Q: What surface does this antibody Fv cover on its target, an HPF/RaiA family ribosome-associated protein from an Acidobacteriota bacterium?

A: Mainly a set of beta strands and their connecting loops, plus a little of a helix. Every structure and binding outcome here is computed, and none is measured.

Q: The target sequence is: MARIHFKREFPADPSLRTAVERSLAQLPEEYSVSISVREGTDDWSVQVVGPVSVVAGRIPVNDQQPEAITRCVGQMIRGLHRS

The starting antibody, numbered sequentially along each chain, is: VH: QVQLVQSGAEVKKPGSSVKVSCKASGGSLNDFGIGWVRQAPGQGLEWVGSVLALFDITNYARKFQGRVTITADKSSNIAYMELTSLRFEDTAVYYCARDRVRRVNGNIVPPPAAFDVWGQGTTVTVSS VL: QSALTQPPSASGSPGQSVTISCTGTYNDIEGYNYVSWYQQHAGKVPKLMIFEVSKRASGVPDRFSGSKSGNTASLTVSGLQAEDEADYYCSSLDTTLQELVFGGGTKLTVL

Light Q98 hydrogen-bonds to target S32, S34 and Q47 and packs against H5 and V49, while light L97 grazes H5. Does light L97Y/Q98T give the target a stronger partner?

A: No, a weaker one is predicted, with no reliable pose. Threonine may be too short to keep glutamine's hydrogen bonds, though the tyrosine could also be responsible.

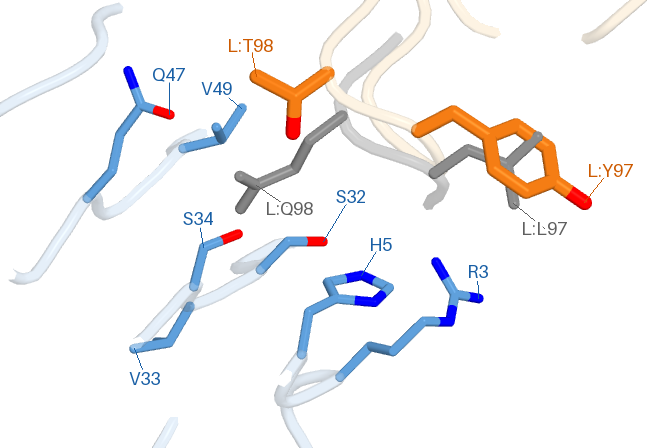
Light L97Y/Q98T near target H5, S32, S34 and Q47, with old side chains gray, new ones orange and target residues blue. Dashes in these pictures mark polar contacts in a single prediction; the description keeps to bonds found in a majority of the models.

Q: Light Y34 hydrogen-bonds to the backbone of target G50 and S53, and light L93 rests on V49. Does light Y34F/L93F improve binding, or is it a liability?

A: It's a predicted liability, and the complex is uncertain. Phenylalanine lacks the hydroxyl that likely anchors Y34, and a ring at 93 may crowd V49.

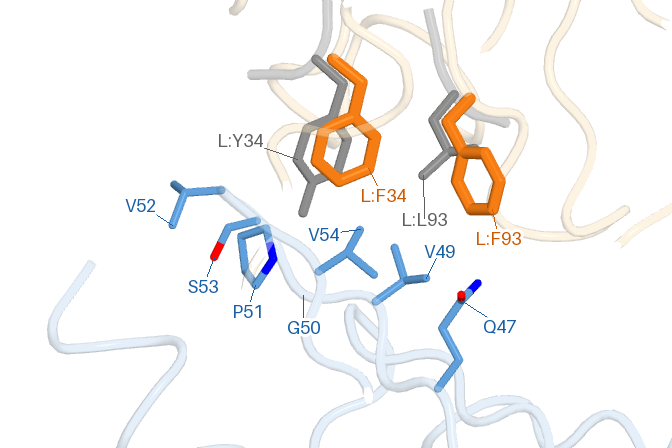
Light Y34F/L93F beside target V49, G50 and S53.

Q: Heavy L54 brushes target R38, heavy P110 lies against V54, and light E30 has no steady contact. Following heavy L54A/P110I with light E30D, how does the binder compare?

A: It is predicted to bind better and becomes the current lead. Heavy A54 hydrogen-bonds to R38 through its backbone, and I110 adds a backbone-to-backbone bond with target V54, plausibly using the amide hydrogen that proline lacks. Light D30 still makes no steady contact. No single substitution can claim the gain.

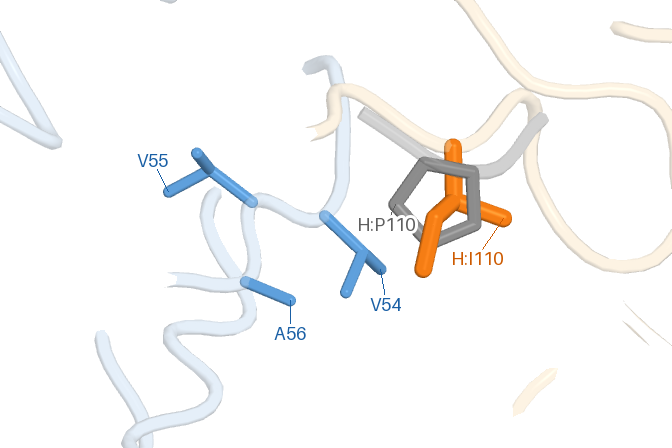
Heavy P110I beside target V54, V55 and A56.

Q: Heavy I57 packs against target S45 and Q47, and light Y32 against E30, G50 and P51. Should heavy I57R with light Y32N be considered a gain-of-binding variant?

A: No, it shows a large predicted loss and no dependable pose. Both substitutions replace a packing side chain with a more polar one, so either could be at fault.

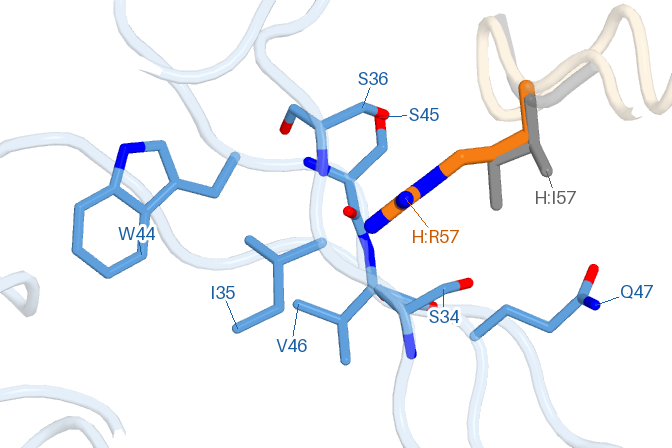
Heavy I57R, overlaid on the earlier design's pose, near target S45 and Q47.

Q: Heavy L52 and N105 only skim target A56 and R82, respectively, and heavy N107 sits on V55. Does heavy L52F/N105G/N107V make a stronger partner?

A: No, a far weaker one in the prediction, which settles on no clear pose. The few original contacts don't explain so large a drop.

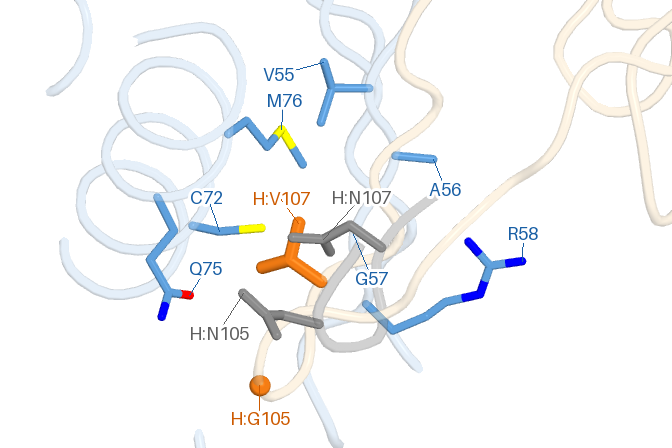
Heavy N105G/N107V near target V55, A56 and M76.

Q: Heavy F55 packs on target A56, G57 and R58, with a backbone bond to S45, and heavy I110 pairs with V54. Is heavy F55L/I110L an improvement or a liability?

A: It improves predicted binding and is carried forward. L55 keeps those contacts except R58, L110 holds V54 as before, and light Q98 picks up packing on H5. This variant alone cannot say which leucine helps.

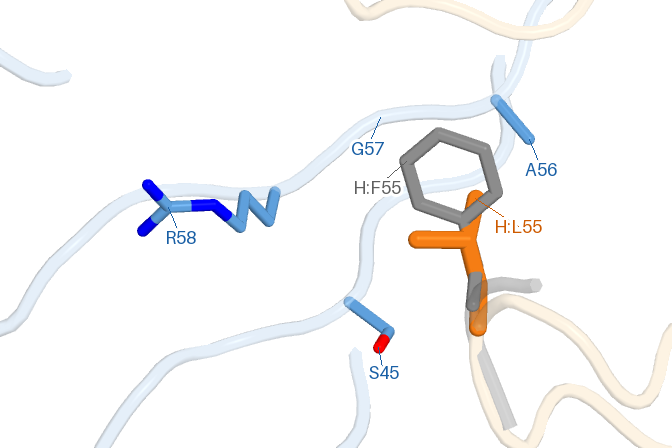
Heavy F55L beside target S45, A56, G57 and R58.

Q: Heavy L110 now packs on target V54 and bonds to its backbone. After the reversion L110I, how does the binder compare with the current lead?

A: It binds better by prediction and takes over as lead. Position 110 keeps its contacts and the light chain loses some packing, so contacts don't explain the gain. Perhaps beta-branched isoleucine favors an extended backbone. The reversion also isolates F55L as the helpful half of the previous variant.

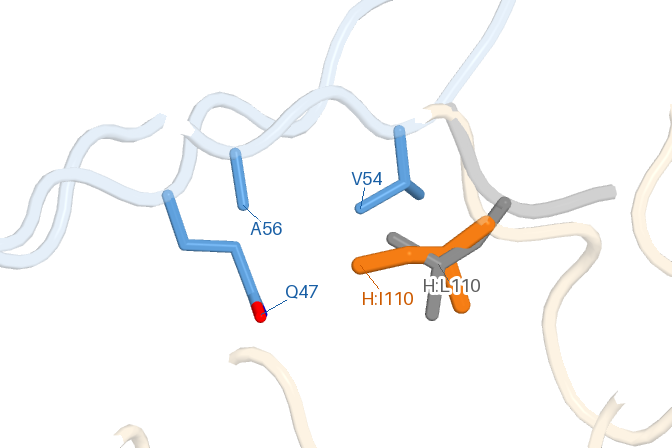
Heavy L110I near target V54 and A56.

Q: Light L100 makes no steady contact with the target. Does light L100W count as a gain of binding?

A: No, the computed loss is large. W100 just grazes target V54, and other residues even gain contacts, which leaves the loss unexplained. The bulky ring might disturb the antibody's own loop packing.

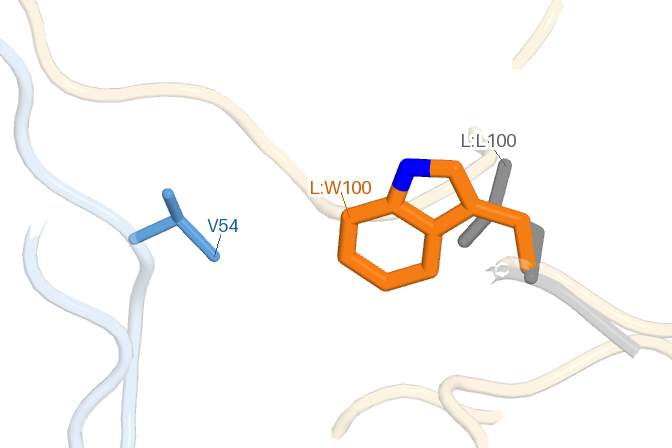
Light L100W near target V54.

Q: Heavy I57 lies on target S45 and Q47, heavy V104 brushes G79, and heavy I110 holds V54. Does I57W/V104R/I110A offer a stronger partner?

A: No, a much weaker one is expected, with no trustworthy pose. Tryptophan may be too big at 57 and alanine too small at 110, but neither is separated from the added charge at 104.

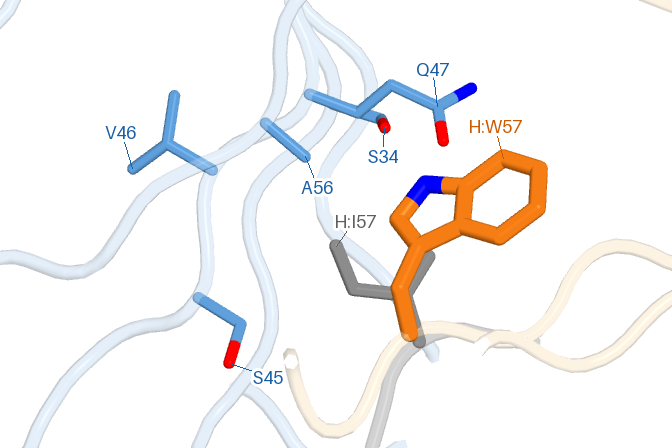
Heavy I57W, overlaid on the earlier design's pose, near target S45 and Q47.

Q: Heavy L55 covers target A56 and G57 and bonds to S45 through its backbone. Does heavy L55Y help or hurt?

A: It hurts predicted binding, so leucine stays. Y55 reaches R58, as phenylalanine did, but neighboring heavy D56 loses a salt bridge to target R38. Since leucine beats both rings, a smaller aliphatic side chain seems to fit better here.

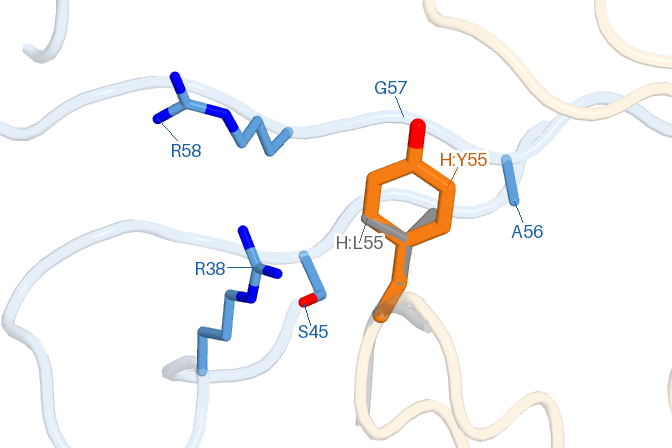
Heavy L55Y among target R38, A56, G57 and R58.

Q: Heavy P111 has no steady contact, while light T95 touches target V49 and makes a backbone bond to S32. Following heavy P111A with light T95P, how does the binder compare?

A: It is modelled to bind better and becomes the current lead. P95 keeps the S32 bond but leaves V49, A111 has no steady contact, and heavy I57 loses its packing on Q47. The contacts don't account for the gain; moving prolines may change the loop shapes.

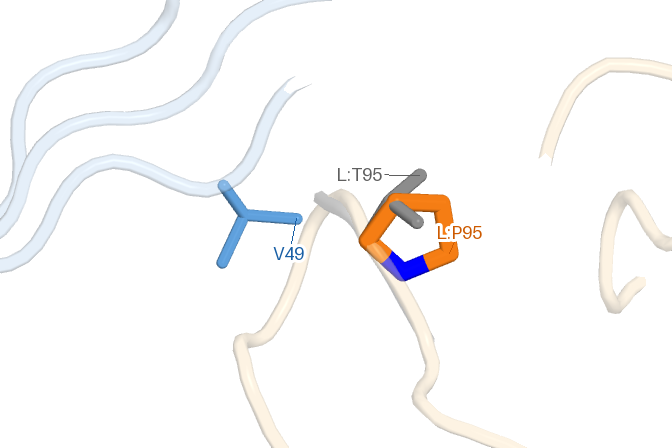
Light T95P near target V49.

Q: Heavy I108 and I110 pair with the backbone of target A56 and V54, and I110 also packs on V54. Is heavy I108F/I110M a gain-of-binding variant?

A: No, it loses predicted binding. Those contacts survive, and heavy N107 gains packing on V55. Both substitutions remove beta branching, which may make the strand-like pairing less favorable.

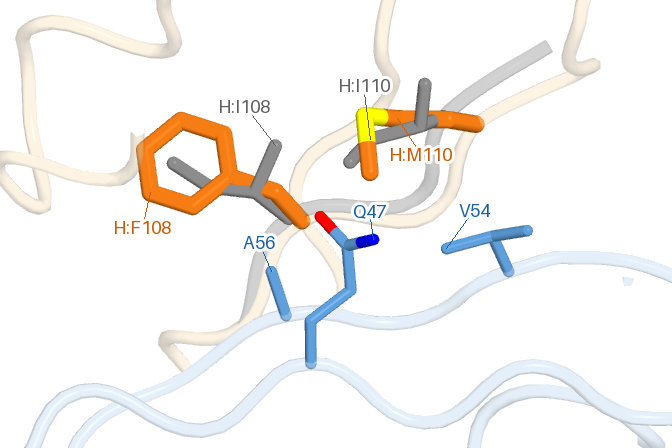
Heavy I108F/I110M beside target V54 and A56.

Q: Heavy D56 packs against target R38 and forms a salt bridge with it, but sits near the like-charged E39. Does heavy D56W make a stronger partner?

A: No, an equivalent one is predicted, and the lead keeps D56. W56 still packs on R38, but the salt bridge and heavy A54's bond to R38 disappear. Relief of repulsion, from E39 and between heavy K74 and R38, may offset that.

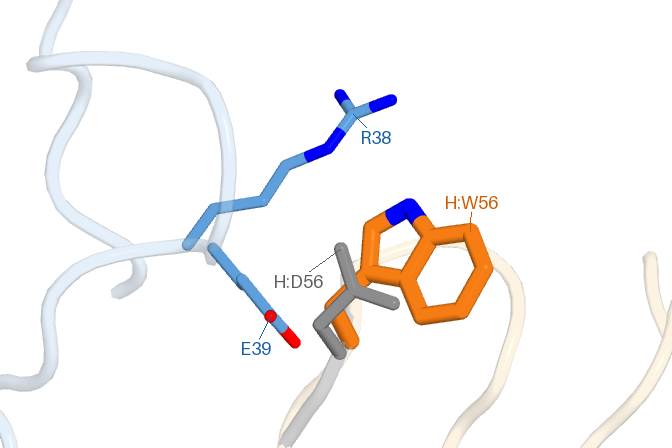
Heavy D56W beside target R38 and E39.

Q: Heavy A54 and I108 make backbone bonds to target R38 and A56, and heavy N107 lightly touches V55, A56, G57 and M76. Is A54W/N107F/I108M an improvement or a liability?

A: It's a large predicted liability. Both backbone bonds persist and F107 packs on V55 and M76, so the contacts give no clear cause. Added bulk or lost branching at 108 might strain the loops.

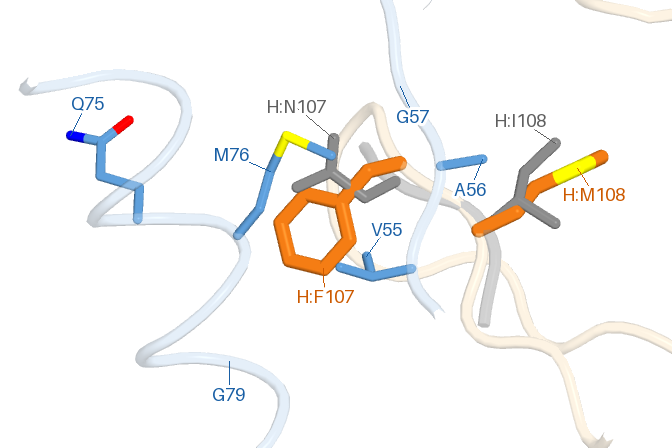
Heavy N107F/I108M near target V55, A56 and M76.

Q: Heavy L55 lies over target A56 and G57, and light Q98 hydrogen-bonds to S32, S34 and Q47. With heavy L55H and light Q98Y, how does the binder compare?

A: It is predicted to bind worse. H55 keeps leucine's contacts, while Y98 trades glutamine's hydrogen bonds for packing on target Q47 and V54. The lost bonds are a plausible cause, though another ring at 55 may contribute.

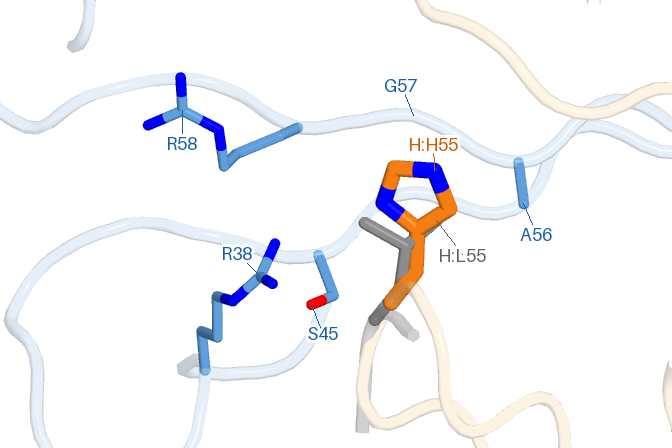
Heavy L55H near target S45, A56 and G57.

Q: Which design comes out best overall?

A: The one carrying heavy L54A/F55L/P110I/P111A and light E30D/T95P. It has a confidently modelled interface and is predicted to bind far better than the start.

Its sequence is: VH: QVQLVQSGAEVKKPGSSVKVSCKASGGSLNDFGIGWVRQAPGQGLEWVGSVLAALDITNYARKFQGRVTITADKSSNIAYMELTSLRFEDTAVYYCARDRVRRVNGNIVIAPAAFDVWGQGTTVTVSS VL: QSALTQPPSASGSPGQSVTISCTGTYNDIDGYNYVSWYQQHAGKVPKLMIFEVSKRASGVPDRFSGSKSGNTASLTVSGLQAEDEADYYCSSLDPTLQELVFGGGTKLTVL

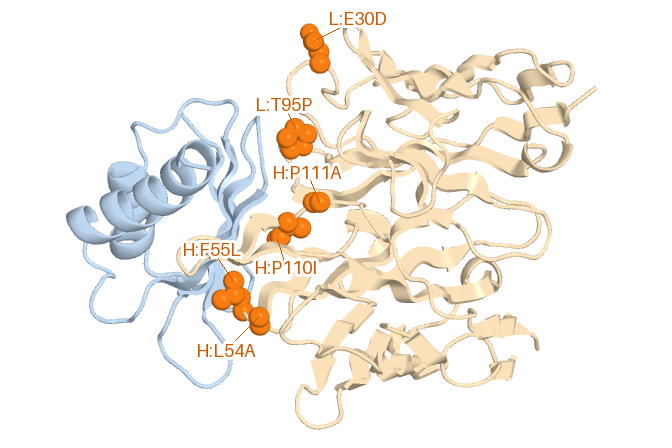
The final complex, with the target pale blue, the binder pale orange and side chains that differ from the start as orange spheres.

Q: What does this target want from a binder?

A: The predictions favor backbone pairing with target V54 and A56 through heavy 110 and 108, with isoleucine at both, and leucine at heavy 55 over A56 and G57. Heavy 56, facing R38, tolerates aspartate or tryptophan.

On evidence from combined substitutions only, they also favor keeping heavy I57 against S45, light Y32 and Y34 on the loop around P51, light L93 on V49, and light Q98 for its hydrogen bonds to S32, S34 and Q47.

They disfavor aromatic rings at heavy 55, tryptophan at light 100, and adding bulk just to make more contacts.